# Swapping side chains on a nanobody against a Vibrio protein

Our target is a DUF2750 domain-containing protein from the Vibrio harveyi group. Its site spans strands, loops and helices, mixing hydrophobic side chains with charged ones, many of them acidic.

Here is the target: MIHNEQDFRDWLDAQLSEDIPERIIAFNINIYESPFLIEIVGSEEFDLDNEDWACNEDWLPKKRQIEVSESLFGSSWQTAEQTLCQFTKQYVNSCCSISQKALSNKSLSIGFVDGNLNIVKHT

And here is our starting binder, a 118-residue nanobody: QVQLVESGGGLVQPGGSLRLSCAASGFTGDFRGMNWYRQVPGQGLEWVTSIFLEDLTFYADSVKGRFTVSRDNPKSTVSLQMNSLKPEDTGVYYCMAYSSDRRKGKHWGQGTQVTVSS

Predicted starting complex, target first:
């Protein structure tokens, strides 16, 4: 379960440390509100103007979903999205070797499965 | 073209059981997750349970241990077994699936009435 930013970072490191096909050029982190959980999926496609690529499941990690503590949800789904989006931005901007290797020349987004997409990194 | 149809609602005494079904059609693949919500009289819409891929299930605290959600993928049907029903479980039960197209949002069924009364 993810209780804080370090747990979120550790989770992403674990997912991105798996064997990922070179054809995967973008990742999307889906947020579910009820229950509060996240997952990451990989896509062979990416488009800044059309979010359809974010529904692609061209790569899936072994344990794709993880629960997030309700303490991170805050007062609203908007607060929860802002918190997780900030964690994702910090992860991308870190000097972590796994992040740098796995995300080199690739895109990353995060958002609720039924909401707008937040593109955190794009090529 | 995605359609969800709930069935199995009815009148039952406290402590009784009901089994709801949600039949899905028009999906071009496996749905990402199927959810049950309920509209309780005088209250807002309340999440009840979810079932995700590989039968990963989650329950609201108010129904945990009494309700069981299950999936029959060959039939594109999700079932909700409701045991030890209480008057506060009375409401209209809806199933919901997330669209495979994010722009289309959520698909909702029309609902089925559950009434728990002596």
């Amino acid at each position: 379960m993810i209780h804080n930013e370090q747990d979120f970072r550790d989770w992403l490191d674990a997912q991105l440390s798996e064997d990922i096909p070179e054809r995967i050029i973008a990742f999307n982190i889906n947020i579910y509100e009820s229950p509060f959980l996240i997952e990451i999926v990989g896509s062979e496609e990416f488009d800044l103007d059309n979010e359809d690529w974010a529904c692609n499941e061209d790569w899936l990690p072994k344990k794709r979903q993880i629960e997030v503590s309700e303490s991170l949800f805050g007062s609203s789904w908007q607060t929860a999205e802002q918190t997780l989006c900030q964690f994702t931005k910090q992860y991308v901007n870190s000097c972590c070797s796994i992040s740098q290797k796995a995300l080199s020349n690739k895109s990353l987004s995060i958002g609720f499965v039924d909401g707008n997409l937040n593109i955190v990194k794009h090529t | 073209q995605v359609q969800l149809v709930e069935s199995g609602g009815g009148l039952v005494q406290p402590g009784g059981s009901l089994r709801l079904s949600c039949a899905a059609s028009g999906f071009t693949g496996d749905f990402r997750g199927m959810n049950w919500y309920r509209q309780v009289p005088g209250q807002g819409l309340e999440w009840v349970t979810s079932i995700f891929l590989e039968d990963l299930t989650f329950y609201a605290d108010s129904v945990k241990g009494r309700f069981t959600v299950s999936r029959d993928n060959p039939k594109s049907t999700v079932s909700l077994q409701m045991n030890s029903l209480k008057p506060e479980d009375t409401g209209v039960y809806y199933c919901m699936a997330y669209s495979s197209d994010r722009r289309k949002g959520k698909h909702w069924g029309q609902g089925t009435q559950v009434t728990v009364s002596s």

Nothing here is measured in a lab: every structure and outcome is computed. Numbering runs sequentially along each chain, without an antibody scheme. Each round modifies the best design so far, which we call the parent.

## 1. Positions 32, 53 and 58

With R to T at position 32, L to Y at 53 and F to N at 58, predicted binding is greatly reduced. In the parent, R32 forms a salt bridge with target E57, while F58 rests against target P35, L37 and E67. The variant has no reliable pose, but losing both charge and ring is a plausible cause.

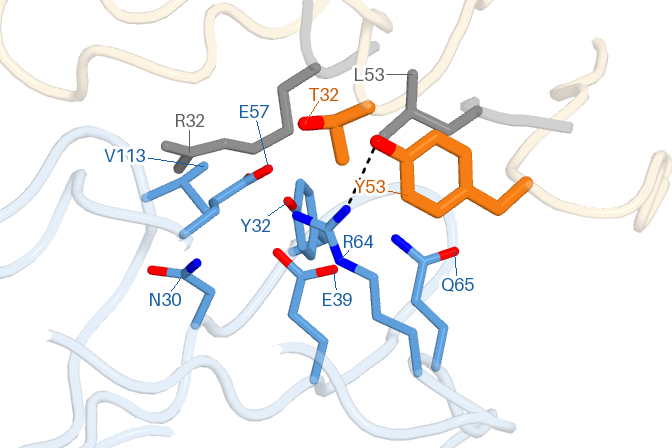
R to T at 32 and L to Y at 53, old side chains gray and new orange, with target Y32, E57 and R64 in blue. Only one of the repeated predictions is pictured each time, with dashes for its possible hydrogen bonds; a bond that most other predictions lack is treated as absent in the text.

## 2. Positions 32, 52 and 53

Once we introduce R to N at position 32, F to N at 52 and L to I at 53, the modelled binder becomes far weaker. We cannot place it confidently. The parent's F52 covers target Y32, P35 and L37, a hydrophobic patch that probably suits small, polar asparagine poorly.

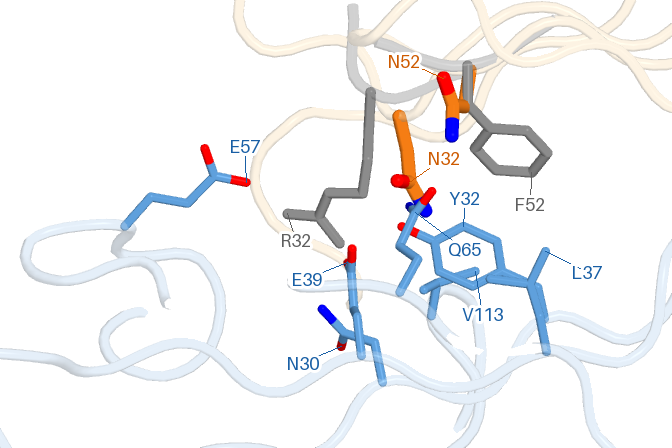
R to N at 32 and F to N at 52, overlaid on the parent's pose, near target Y32, L37 and E57.

## 3. Positions 98 and 100

For Y to D at position 98 with S to T at 100, predicted affinity declines sharply. The parent's Y98 lies against target Y32, V113 and D114, whereas S100 only grazes target C55. No dependable pose emerges, though aspartate may both sacrifice packing and repel target D114.

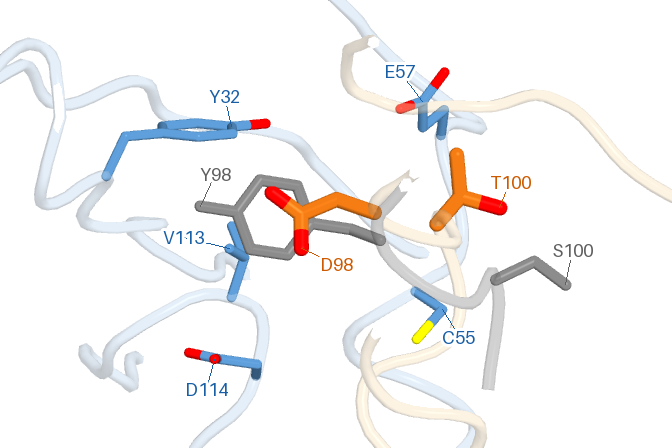
Y to D at 98 and S to T at 100, overlaid on the parent's pose, near target C55 and D114.

## 4. Positions 32 and 58

Swapping R to W at position 32 and F to Q at 58 renders the modelled binder much less sticky. Its placement is uncertain, but tryptophan cannot replace the salt bridge to target E57, and glutamine offers target P35 and L37 no ring.

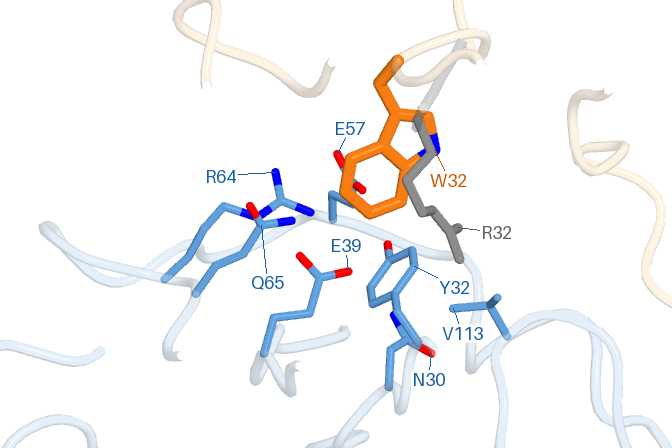
R to W at 32, overlaid on the parent's pose, near target Y32 and E57.

## 5. Positions 52 and 56

The variant with F to Y at position 52 and L to I at 56 is predicted to bind much like the parent, which we keep. Y52 still meets target Y32 and L37, though not P35, and I56 makes no lasting contact. A similar ring at 52 seems sufficient.

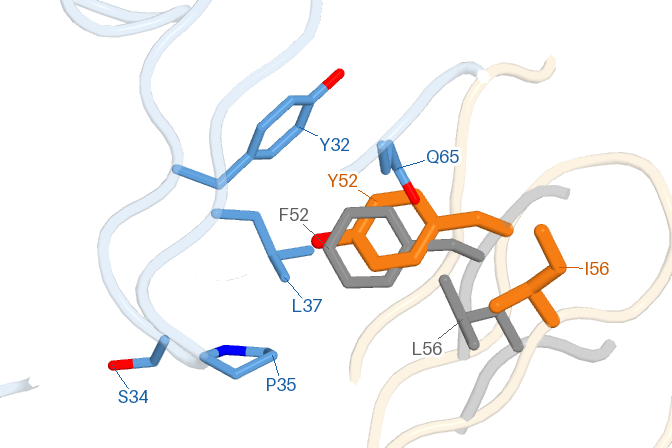
F to Y at 52 and L to I at 56, near target Y32, L37 and Q65.

## 6. Positions 101 and 103

With D to E at position 101 and R to G at 103, the nanobody is expected to bind about as well as the parent, which stays. Target D52 loses its salt bridge with binder R103, but also its unfavorable neighbor, binder D101. Perhaps the two effects cancel.

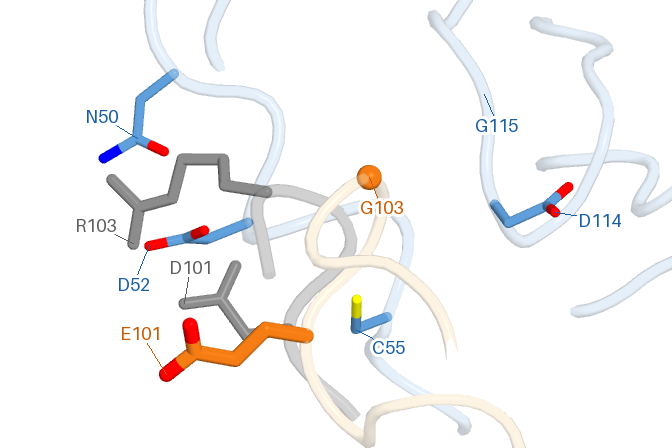
D to E at 101 and R to G at 103, near target D52, C55 and D114.

## 7. Positions 35 and 98

With N to L at position 35 and Y to N at 98, predicted binding is roughly maintained, and the parent stays. N98 hydrogen-bonds to target D114. The pose also shifts, bringing binder L56 and F58 onto target Y32, which may compensate for the missing ring.

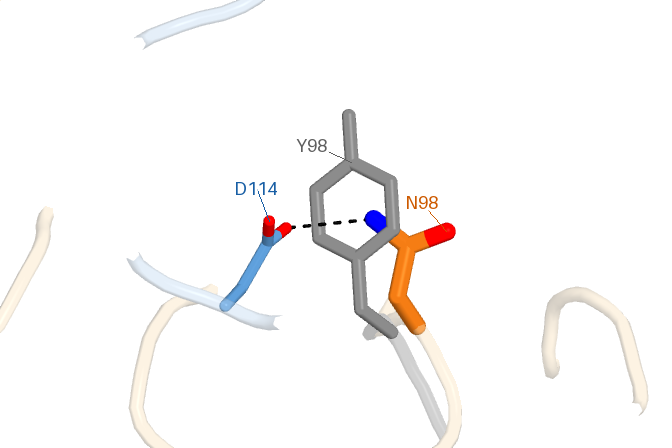
Y to N at 98 beside target D114, with the parent overlaid on the new pose.

## 8. Positions 58, 98 and 102

Once we introduce F to I at position 58, Y to L at 98 and R to K at 102, the modelled binder becomes far weaker, with no trustworthy pose. Two rings disappear, along with an arginine that hydrogen-bonds to target N30 and the backbone of target F112 and G115. Preserving hydrophobicity and charge is apparently not enough.

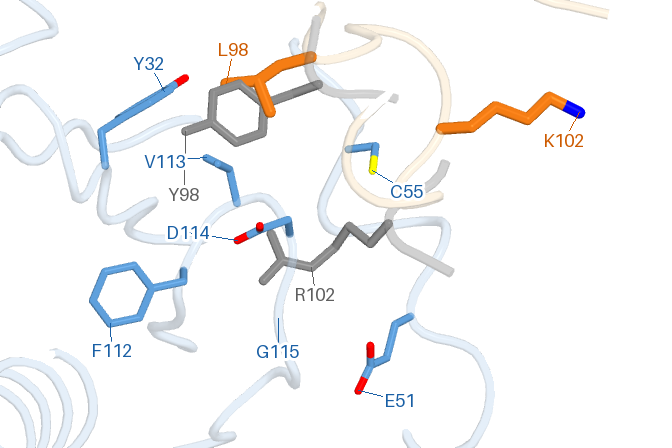
R to K at 102 and Y to L at 98, overlaid on the parent's pose, near target Y32, F112 and G115.

## 9. Positions 98 and 101

For Y to R at position 98 with D to Y at 101, computed affinity declines. Removing an acid near target D52 ought to help, so losing tyrosine's fit against target Y32 and V113 may be the cost. Without a reliable pose, that remains a guess.

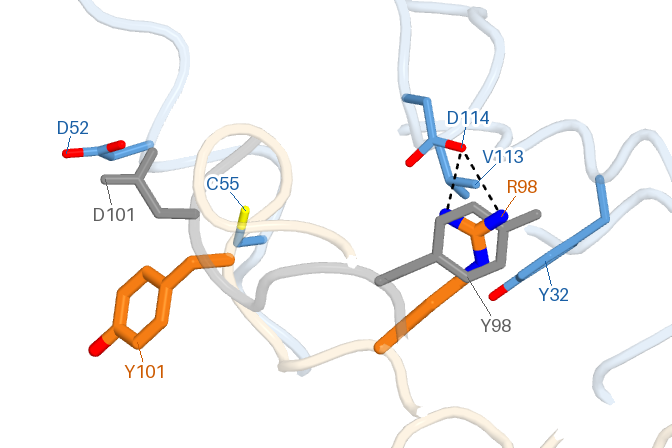
Y to R at 98 and D to Y at 101, near target Y32, D52 and D114.

## 10. Positions 50 and 100

Swapping S to H at position 50 and S to W at 100 renders the modelled binder less sticky. The parent's S50 hydrogen-bonds to the backbone of target S34. Either larger side chain might crowd the interface, although the new arrangement is unresolved.

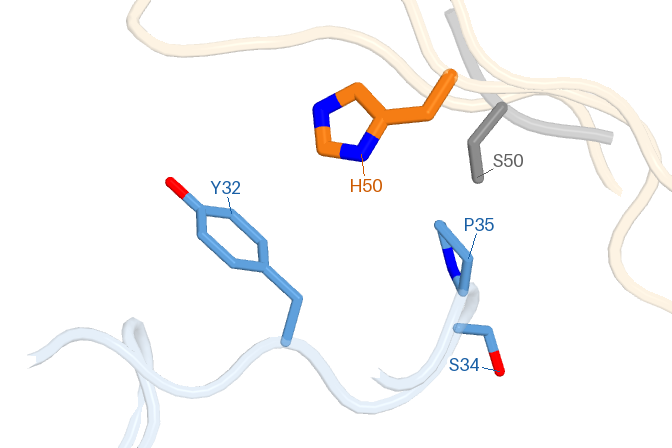
S to H at 50, near target Y32, S34 and P35.

## 11. Positions 58 and 103

The variant with F to N at position 58 and R to S at 103 is predicted to be far weaker than the parent, and cannot be placed with confidence. Round 6 tolerates losing R103, albeit alongside another swap, so suspicion falls on the ring missing from beside target P35 and L37.

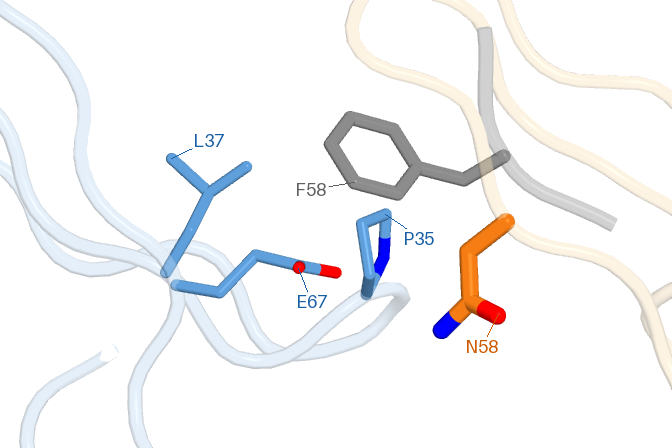
F to N at 58, near target P35, L37 and E67.

## 12. Positions 56 and 104

With L to D at position 56 and K to G at 104, the nanobody is expected to bind more avidly, and we carry both forward. Where L56 merely brushes target Q65, D56 forms a salt bridge with target K63, a plausible gain. Position 104 makes no steady contact either way, but neighboring R103 switches its salt bridge from target D52 to E51, so both swaps may matter.

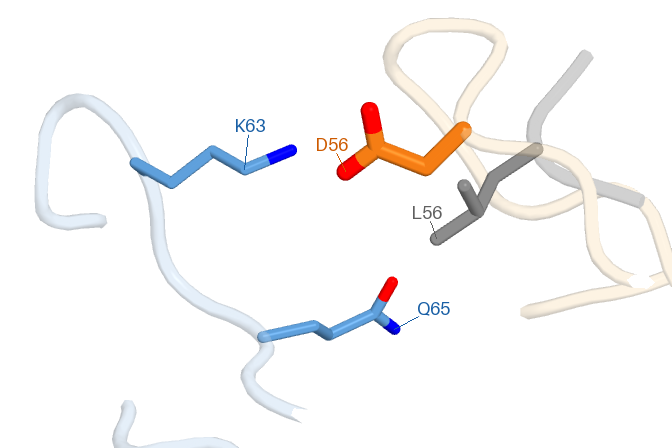
L to D at 56, near target K63 and Q65.

## 13. Positions 54 and 100

With E to D at position 54 and S to R at 100, predicted binding is reduced. Both positions only skim the target, before and after. Binder R102 loses its packing against target L117, but otherwise the contacts explain little.

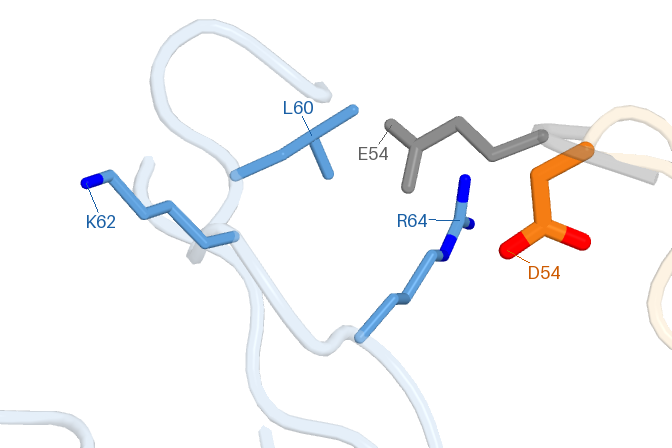
E to D at 54, near target L60, K62 and R64.

## 14. Positions 32 and 50

Once we introduce R to K at position 32 and S to R at 50, the modelled binder becomes far weaker. K32 keeps the charge yet loses the salt bridge to target E57. R50 reaches target Y32, while binder F58 leaves target P35 and E67, suggesting that bulk at 50 disturbs nearby packing.

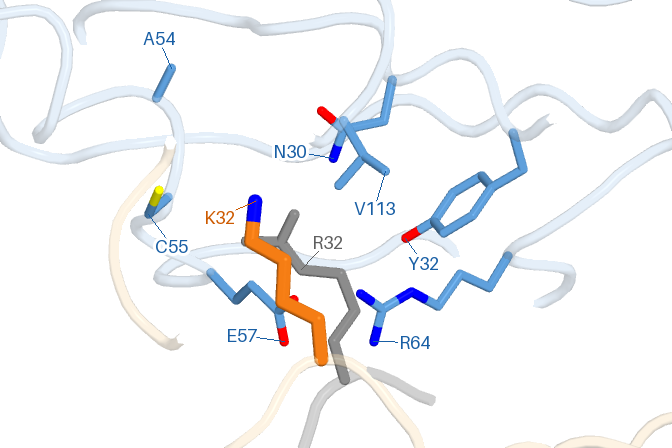
R to K at 32, near target Y32, E57 and V113.

## 15. Positions 32, 52 and 58

For R to G at position 32, F to W at 52 and F to Q at 58, predicted affinity declines steeply, leaving no credible pose. Losing the partners of target E57 and P35 could account for that, so we learn little about tryptophan at 52.

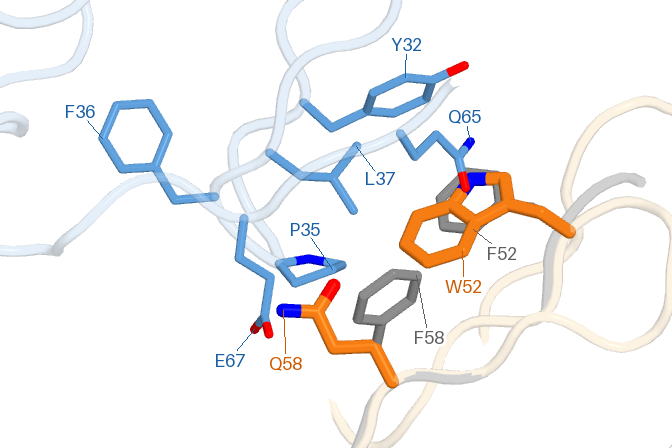
F to W at 52 and F to Q at 58, overlaid on the parent's pose, near target Y32, P35 and L37.

## 16. Positions 100 and 102

Swapping S to R at position 100 and R to V at 102 renders the modelled binder stickier, and we keep both. V102 gives up arginine's hydrogen bonds and its salt bridge to target E51. Binder R103 loses its own bridge to E51, but now packs against it and hydrogen-bonds to target D52 and F112. R100 only grazes target C55 and E57, and also appears in round 13's loss, so the gain may depend on this loop rearrangement.

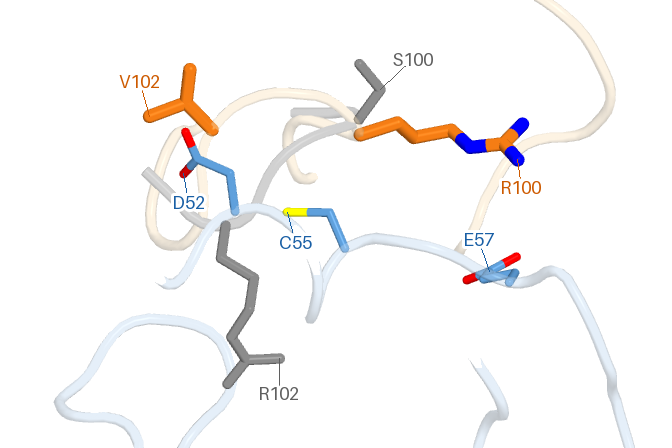
S to R at 100 and R to V at 102, near target D52, C55 and E57, with the parent overlaid on the new pose.

## 17. Positions 33, 58 and 101

The variant with G to L at position 33, F to W at 58 and D to Y at 101 is predicted to be stronger, and becomes the parent. L33 adds packing against target Y32. W58 retains phenylalanine's contacts and adds a hydrogen bond to target E67, while Y101 stays peripheral. We cannot apportion the credit.

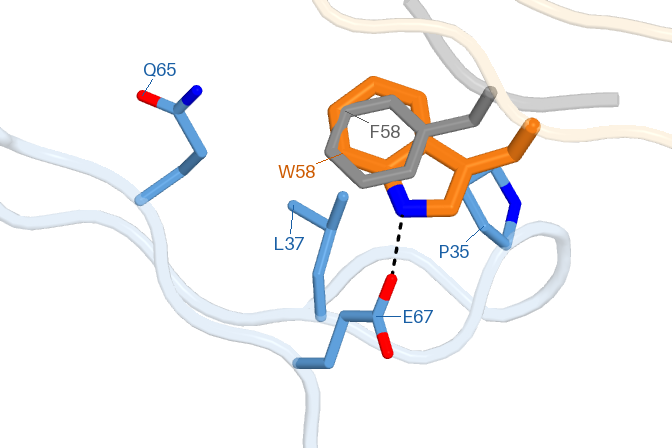
F to W at 58, near target P35, L37 and E67.

## 18. Positions 32 and 106

With R to L at position 32 and K to N at 106, the nanobody is expected to bind less avidly. L32 forfeits the parent's salt bridges to target E39 and E57, and N106 trades a salt bridge with target D114 for a hydrogen bond. These acids seem to prefer charged partners.

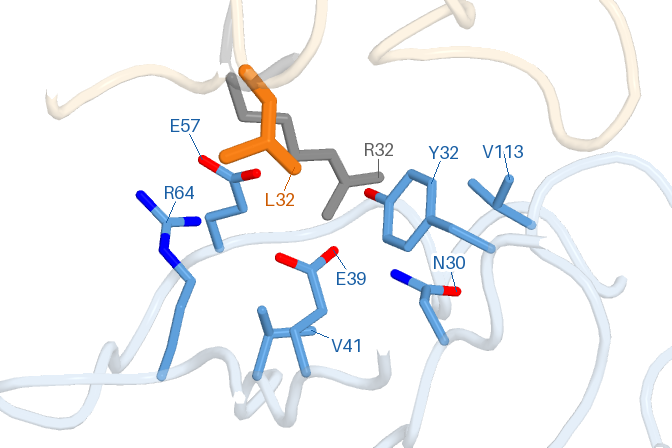
R to L at 32, near target E39, E57 and R64.

## What this target wants

Our best design comes from round 17 and is predicted to bind far better than the start, through a confidently modelled interface: QVQLVESGGGLVQPGGSLRLSCAASGFTGDFRLMNWYRQVPGQGLEWVTSIFLEDDTWYADSVKGRFTVSRDNPKSTVSLQMNSLKPEDTGVYYCMAYSRYVRGGKHWGQGTQVTVSS

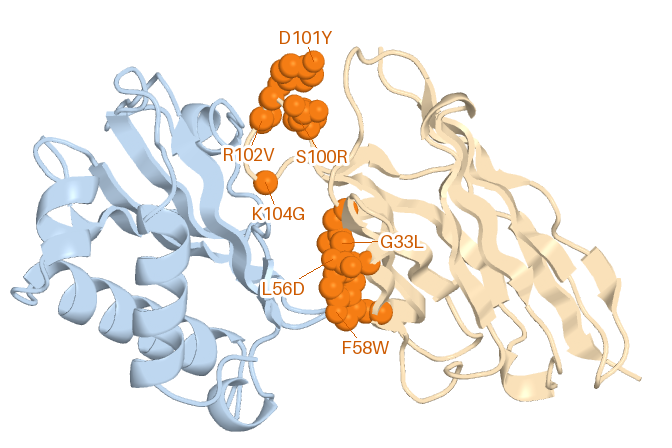
The final complex, target pale blue and binder pale orange, with side chains changed from the start as orange spheres.

Because swaps always come in groups, each preference is an inference. The predictions favor aromatic binder residues: W47 and W58 against target P35, F52 against target R64 and Q65, and Y98 against target Y32 and V113, with binder L33 also covering Y32.

They also favor complementary charges: binder R32 with target E39 and E57, R100 with target E57 in the final model, K106 with target D114, and D56 with target K63. An arginine at binder position 102 or 103 supplies hydrogen bonds to the backbone of target F112 and G115.

Finally, the predictions argue against replacing binder R32, even with lysine, putting a nonaromatic residue at 58, adding bulk at 50 or placing a charge at 98.